# Side-chain replacements in a minibinder against enoyl-CoA hydratase

The target was enoyl-CoA hydratase from Aerococcus.

Target sequence: MEEKQNQKRRFQVGDTFSTTESFRERDIMLYMGVTDDHNPLYLPGREGAQIPPIALIGAVTRTVSGQFPGPNSDLVELNFTINNPIYHHVTLTFHFEILRVDELKGYLTIHVITNNETTGEKNVMDAMITVLPQYMDH

Starting binder sequence: SDSEFEKQFRKVLAAFSESDDDDFELSESGIAAAFLFLADAFSAISREDFSDEELKVIRKAHKLLQKIDLNNLRLRF

Backbone model:
Amino acid sequence: MEEKQNQKRRFQVGDTFSTTESFRERDIMLYMGVTDDHNPLYLPGREGAQIPPIALIGAVTRTVSGQFPGPNSDLVELNFTINNPIYHHVTLTFHFEILRVDELKGYLTIHVITNNETTGEKNVMDAMITVLPQYMDH
Amino acid sequence: SDSEFEKQFRKVLAAFSESDDDDFELSESGIAAAFLFLADAFSAISREDFSDEELKVIRKAHKLLQKIDLNNLRLRF
């Protein structure tokens, strides 16, 4: 019988996780309506509407708090760079990798590389995240 | 609702109690709270109906973040 609810999990350097997200025009329009942000970059243009940076990072932080490392993880530090404009109607893959485990503080350092699967562009967003995970049993 | 959203919402409210106008500067922790609050609001946008109070906080947080470069940012929480 498996005792899985809120199990402690030991994370190691080299552990990975990937998730895929699609962004539609309606998601950007919802963003503009909620924030009252009418930046022309978010309106449909010749290249399409750009995805707001906060929406991109939200996919990362949601993954951190929900899946990798998972619930009750505390963010300690976040560094990110958006290297290329990302337009709507694309599929993005976010690749997470643990680069460092600080045994003294219990921190994980996670590197996130985001690829645009629709355009073939690599590393359109790069992030480095420090988290304090909630332990899960192995 | 989302417990992570409520946690960030309260942090942002605390930060805003230190200043109520557009011509102020948030602490580093206040900026980080505003950023994470907005990121959570839009990543888990299964919440289609924000209250008027939530919308005010969202819009204020967003306005403050428009003053910083969101394409290359470092946040400490």
């Amino acid at each position: 019988m498996e005792e899985k609810q809120n199990q402690k999990r030991r994370f190691q350097v080299g552990d990975t996780f990937s998730t895929t997200e699609s962004f539609r025009e309606r998601d950007i329009m919802l963003y503009m309506g909620v924030t009252d942000d009418h930046n022309p970059l978010y309106l449909p243009g010749r290249e399409g509407a750009q995805i707001p940076p906060i929406a991109l990072i939200g996919a990362v932080t949601r993954t951190v708090s929900g899946q990798f490392p998972g619930p009750n993880s505390d963010l300690v530090e976040l560094n990110f760079t958006i290297n290329n404009p990302i337009y709507h109607h694309v599929t993005l893959t976010f690749h997470f990798e643990i680069l460092r485990v600080d045994e003294l503080k219990g921190y994980l350092t996670i590197h996130v590389i985001t690829n645009n699967e629709t355009t073939g562009e690599k590393n359109v967003m790069d992030a480095m995240i420090t988290v304090l995970p909630q332990y899960m049993d192995h | 609702s989302d417990s992570e959203f409520e946690k960030q919402f309260r942090k942002v409210l605390a930060a805003f109690s230190e200043s109520d106008d557009d011509d102020f500067e948030l602490s580093e922790s206040g900026i980080a709270a505003a950023f994470l609050f907005l990121a959570d609001a839009f990543s888990a946008i299964s919440r289609e109906d924000f209250s008027d109070e939530e919308l005010k906080v969202i819009r204020k947080a967003h306005k403050l973040l428009q003053k910083i470069d969101l394409n290359n940012l470092r946040l400490r929480f």

All structures and outcomes here came from computation, not from measurement.

## Trial 1: E4->R and N72->R

With E4->R and N72->R, predicted binding came out stronger than for the starting design. In binder helix 1, E4 had made no consistent contact, whereas arginine brushed target T61, S65, S73 and L75. On the binder's strand, position 72 exchanged a hydrogen bond to target T81 for light contact with F80 and T81. Neither replacement could be credited alone, and both entered the current lead, the design on which the next trial built.

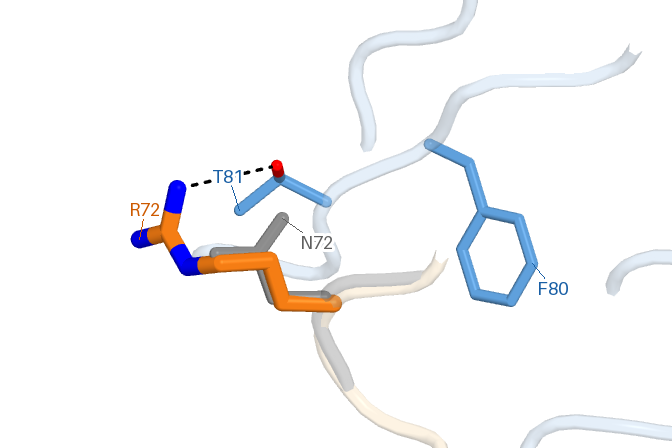
N72->R beside target F80 and T81, with the old side chain gray, the new one orange and target residues blue. Each close-up shows one of several predicted models, with close polar atoms joined by dashes; a bond that most other predictions lack is treated as absent in the text.

## Trial 2: I45->V

The binder with I45->V roughly matched the current lead in predicted binding and was not kept. This helix 2 isoleucine had no persistent contact, and the shorter valine only grazed target L30, so little changed at the interface.

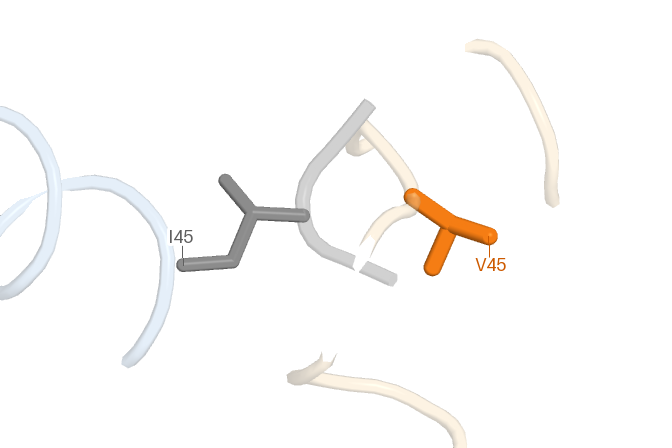
I45->V, with the old binder superimposed on the new pose and no target residue near enough to draw.

## Trial 3: L73->I and F77->K

In the predictions, L73->I with F77->K appeared to compromise binding severely, and both were dropped. Binder L73 and F77 had formed backbone hydrogen bonds with target F80 and V76, respectively, and the F77 ring had lain along target residues 75 to 78. The variant could not be placed reliably. Losing that aromatic packing may have mattered, but the two replacements' effects could not be separated.

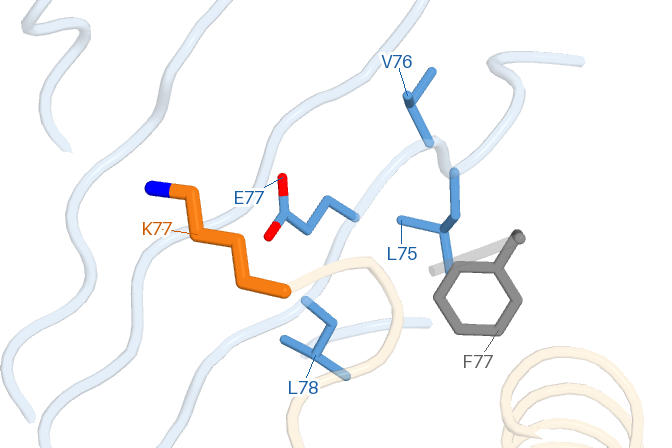
F77->K, overlaid on the earlier design's pose, beside target L75, V76, E77 and L78.

## Trial 4: D40->P and F77->Y

In the mutant carrying D40->P and F77->Y, predicted binding was greatly diminished, and the pair was discarded. Binder D40 had skimmed target T61, while proline rested against target R62. Tyrosine kept the backbone bond to target V76 but lost phenylalanine's packing. Binder F35 also lost target I54 and F80, although binder H62 gained packing against target Y31. Proline, lacking a backbone NH, may have distorted helix 2, but tyrosine could also have been responsible.

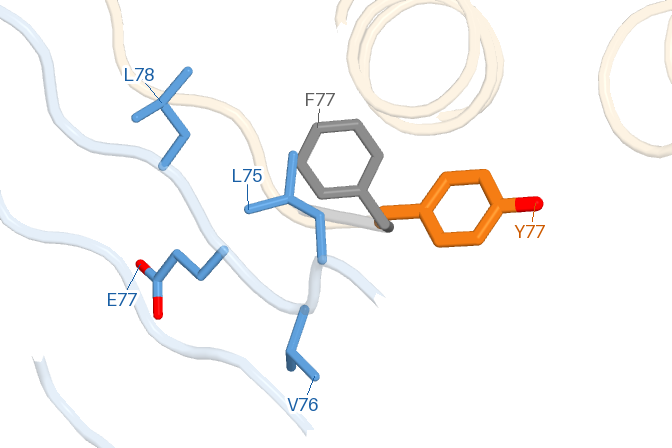
F77->Y beside target L75, V76, E77 and L78.

## Trial 5: R74->K

R74->K, within the binder's strand, had a neutral influence on predicted binding and was not retained. Lysine preserved the salt bridge to target E77 and the contact with N79, suggesting that either positive side chain served. Binder L36 lost contact with target L75 at no evident cost.

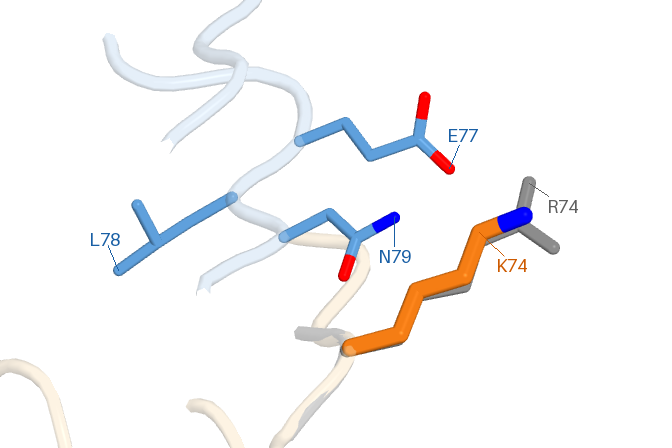
R74->K beside target E77, L78 and N79.

## Trial 6: R59->K

With R59->K, computed binding came out about equal to that of the current lead, which stood. In binder helix 3, arginine had hydrogen-bonded to the backbone of target G33 and V34 and leaned on T35 and D36. Lysine gave up those bonds but lay against target V34, T35 and D36, which perhaps compensated.

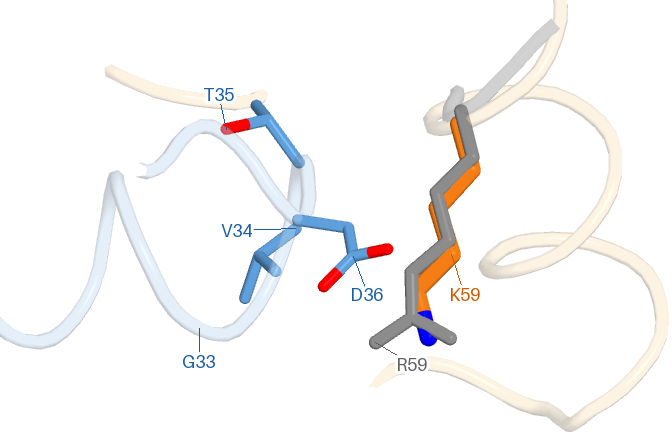
R59->K beside target G33, V34, T35 and D36.

## Trial 7: R76->K

The binder with R76->K was predicted to match the current lead and was set aside. This strand position still touched target E77 but lost its salt bridge to it, while binder I45 gained contact with target L30. The salt bridge therefore seemed dispensable.

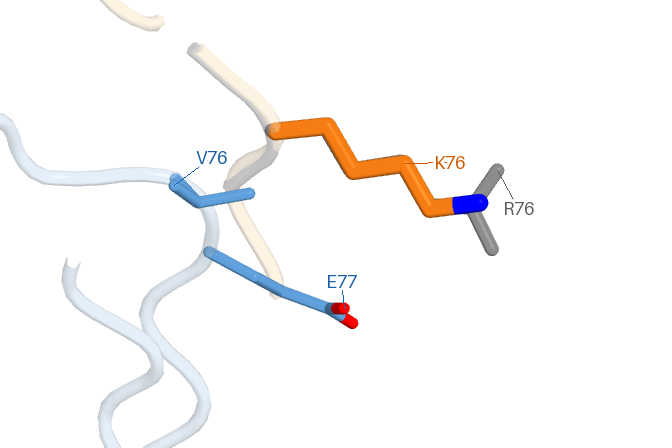
R76->K beside target V76 and E77.

## Trial 8: L73->Q

According to the calculations, L73->Q appeared to boost binding, and it joined the current lead. Like leucine, glutamine lay against target F80 and shared a backbone hydrogen bond with it. Farther away, binder S43 gained hydrogen bonds to target R62 and the G58 backbone, and binder I45 met target L30. The unchanged local contacts did not explain the gain, though the binder may have settled differently.

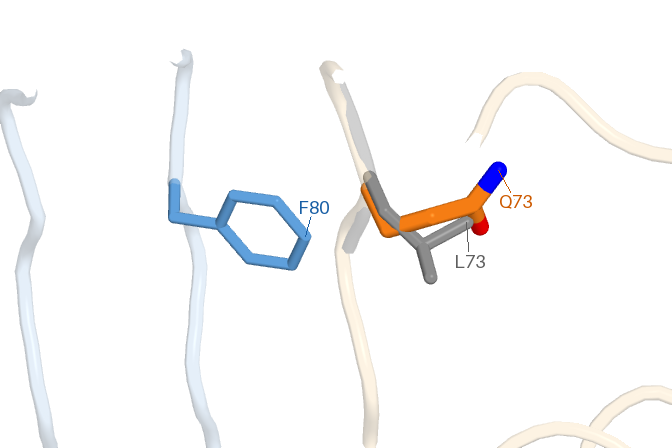
L73->Q beside target F80.

## Trial 9: N71->K

In the N71->K mutant, predicted binding was preserved, and the current lead stayed. Both residues at this binder loop position hydrogen-bonded to target I82, backbone to backbone, an interaction that did not require asparagine's side chain.

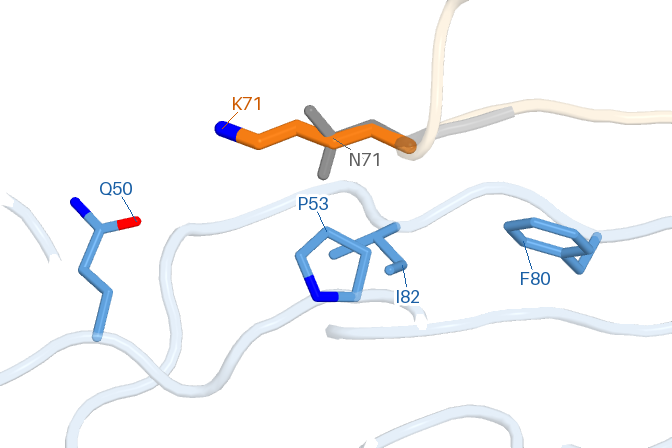
N71->K beside target Q50, P53, F80 and I82.

## Trial 10: S43->A

S43->A, within binder helix 2, had little influence on modelled binding and was not adopted. Alanine, which has no hydroxyl, lost the hydrogen bonds to target G58 and R62 but still rested against R62. Those bonds were thus unlikely to explain the gain in trial 8.

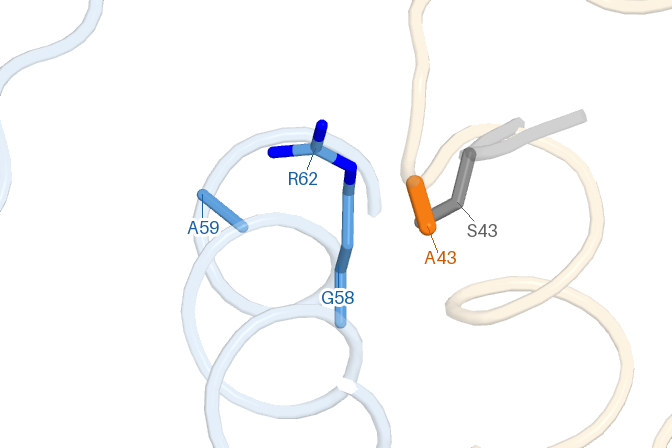
S43->A beside target G58, A59 and R62.

## Trial 11: R72->W

With R72->W, predicted binding came out weaker than for the current lead, so arginine remained. Both side chains contacted target T81, but with tryptophan, binder R74 lost its packing against target E77, as did binder L75 against target L78. The bulky ring may have disturbed the fit between the paired strands.

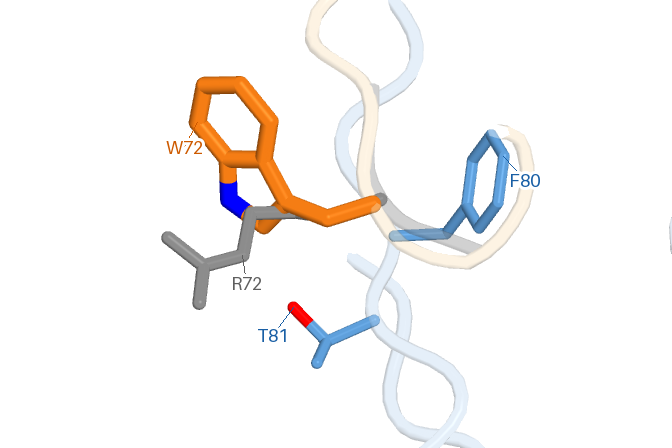
R72->W beside target F80 and T81.

## Trial 12: R59->K

The binder with R59->K was predicted to outbind the current lead and took its place. Lysine again lost the hydrogen bonds to the target G33 and V34 backbone, now lying against V34 and T35, while binder I45 reached target D27. The same replacement had been neutral before L73->Q, so its benefit may have depended on that background. The contacts offered no clear cause.

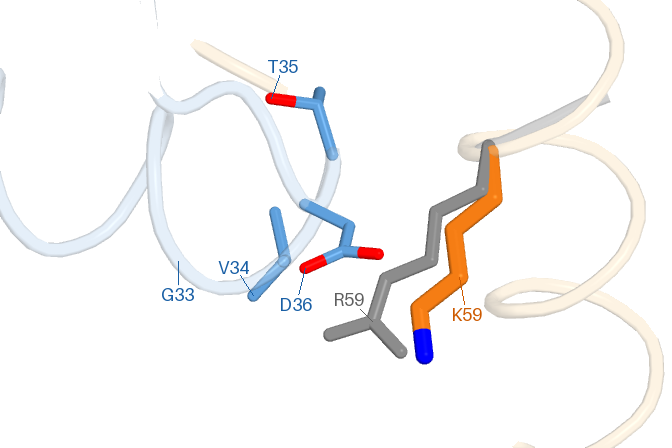
R59->K beside target G33, V34, T35 and D36.

## Trial 13: F35->I

In the predictions, F35->I appeared to strengthen binding, and it was carried forward. In binder helix 2, phenylalanine had contacted target I54, I57 and F80, whereas isoleucine retained only I57. Binder R76 also lost its salt bridge to target E77. These losses did not explain the improvement, although a smaller hydrophobic side chain may have let the helix sit more comfortably.

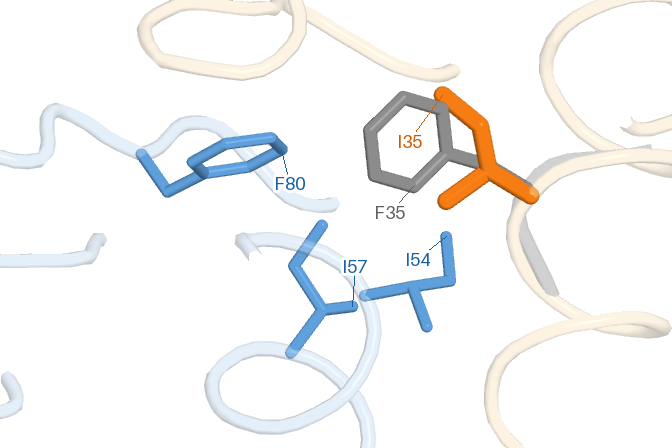
F35->I beside target I54, I57 and F80.

## Trial 14: S3->E

In the S3->E mutant, computed binding was essentially unchanged, and the replacement was not kept. Neither residue made lasting target contact from this loop near the binder's N terminus, so the added charge probably had no partner.

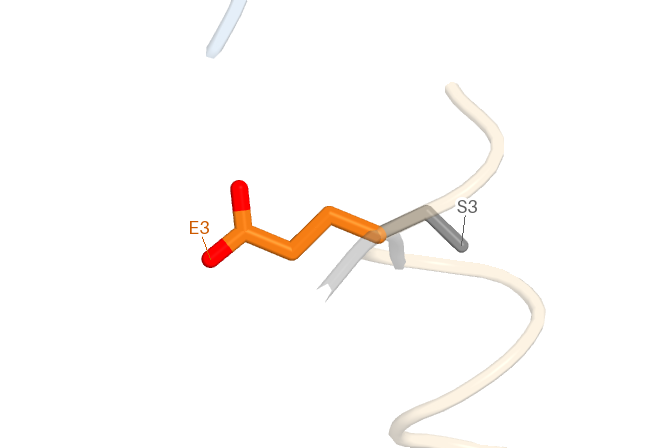
S3->E, with no target residue near enough to draw.

## Trial 15: A32->M and R74->K

Together, A32->M in helix 2 and R74->K in the strand disfavored predicted binding and were rejected. Unlike alanine, methionine reached target E77 and L78. Lysine settled against target N79, where arginine had only brushed residues 77 to 79. Binder I35 gained target I54, but binder A39, L75 and F77 lost packing against target I57, L78 and V76, respectively. Crowding by methionine was plausible, since R74->K alone had been neutral, though in an earlier design.

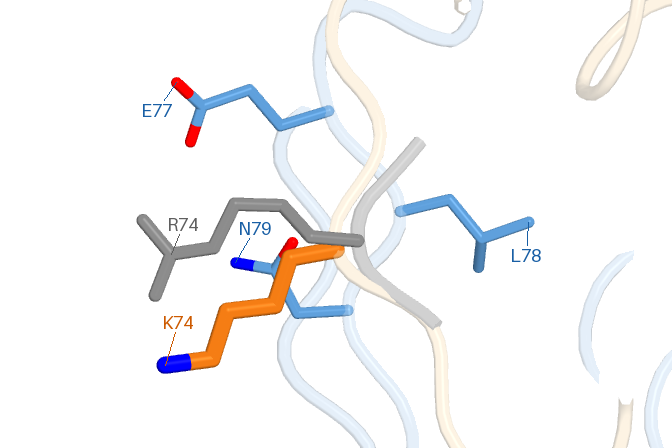
R74->K beside target E77, L78 and N79.

## Trial 16: S17->N

With S17->N, predicted binding came out level with the current lead, which was retained. Neither polar side chain engaged the target consistently from this position in binder helix 1.

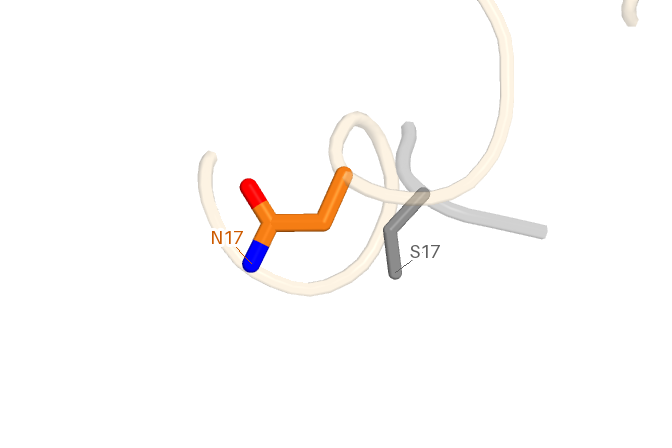
S17->N, with no target residue close enough to show.

## Trial 17: N71->Y

The binder with N71->Y was predicted to underperform the current lead by a wide margin and was discarded. Asparagine had made the backbone bond to target I82, but the variant had no dependable placement from which to read contacts. Since lysine had been tolerated, the rigid aromatic ring may have been what this loop could not accommodate.

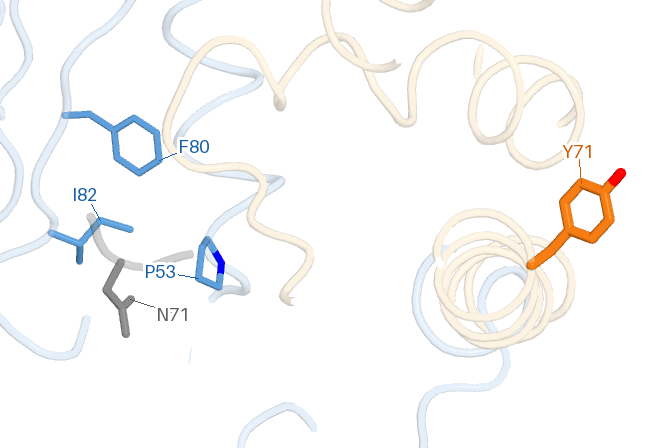
N71->Y, overlaid on the earlier design's pose, beside target P53, F80 and I82.

## Trial 18: F42->L

By the calculations, F42->L appeared to weaken binding sharply, so phenylalanine stayed. From binder helix 2, its ring had nestled among target F23, D27, I28, Y31 and A55. Leucine reached only target Y31 and I54, and neighboring binder S43 and I45 lost packing too. New contacts from binder helix 3 did not compensate, suggesting that this largely hydrophobic pocket needed the larger, flat ring.

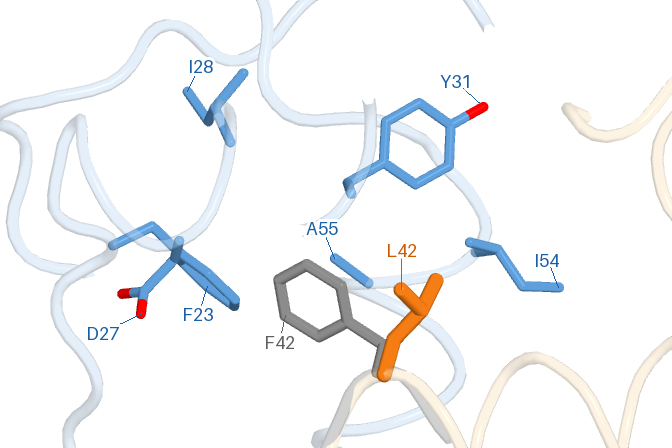
F42->L beside target F23, D27, I28, Y31, I54 and A55.

## Trial 19: A39->V

In the A39->V mutant, predicted binding was greatly diminished, and alanine was kept. Alanine had touched target I57 from binder helix 2, and valine added target I54 and T61. Despite some gains elsewhere, binder I35 lost target I57, while binder R4 lost its hydrogen bond, and L36 its packing, with target T61. The branched side chain may have wedged the helix away from a close fit.

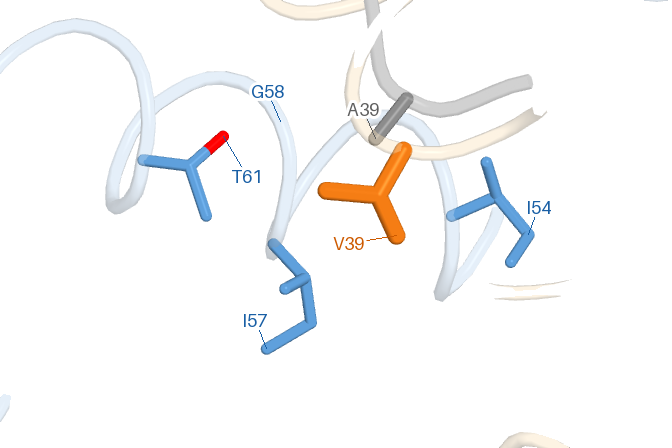
A39->V beside target I54, I57, G58 and T61.

## The resulting design

The best design came from trial 13 and carried E4->R, F35->I, R59->K, N72->R and L73->Q. Its predicted binding was far better than that of the start, and its interface was modelled with confidence.

Final binder sequence: SDSRFEKQFRKVLAAFSESDDDDFELSESGIAAAILFLADAFSAISREDFSDEELKVIKKAHKLLQKIDLNRQRLRF

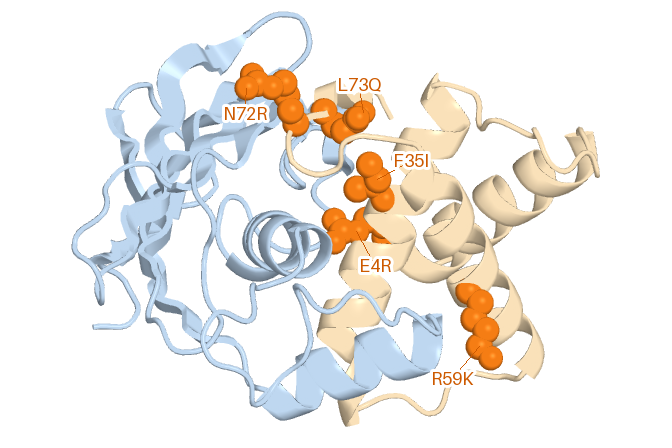
The final complex, with the target pale blue, the binder pale orange and side chains that differ from the start as orange spheres.

## What this target wanted from a binder

The predictions favored a closely fitted hydrophobic face on binder helix 2: phenylalanine at 42 in the pocket around target Y31, with small alanine at 39 and isoleucine at 35 against target I57. In the final model, binder I45, L55, I58 and K59 gathered around target V34, binder H62 hydrogen-bonded to target D37, and binder R4 to target T61 and S65.

They also favored backbone pairing of binder residues 71, 73, 75 and 77 with target I82, F80, L78 and V76. Asparagine or lysine suited binder position 71, glutamine bettered leucine at 73, and the best design retained leucine at 75 and phenylalanine at 77. The side-chain hydrogen bonding of binder S43 and the salt bridge of binder R76 appeared optional.

The predictions argued against tyrosine at binder position 71, tryptophan at 72, valine at 39 and leucine at 42. Proline at 40, methionine at 32, isoleucine at 73 and replacements of binder F77 were also suspect, although each was tested only as part of a pair.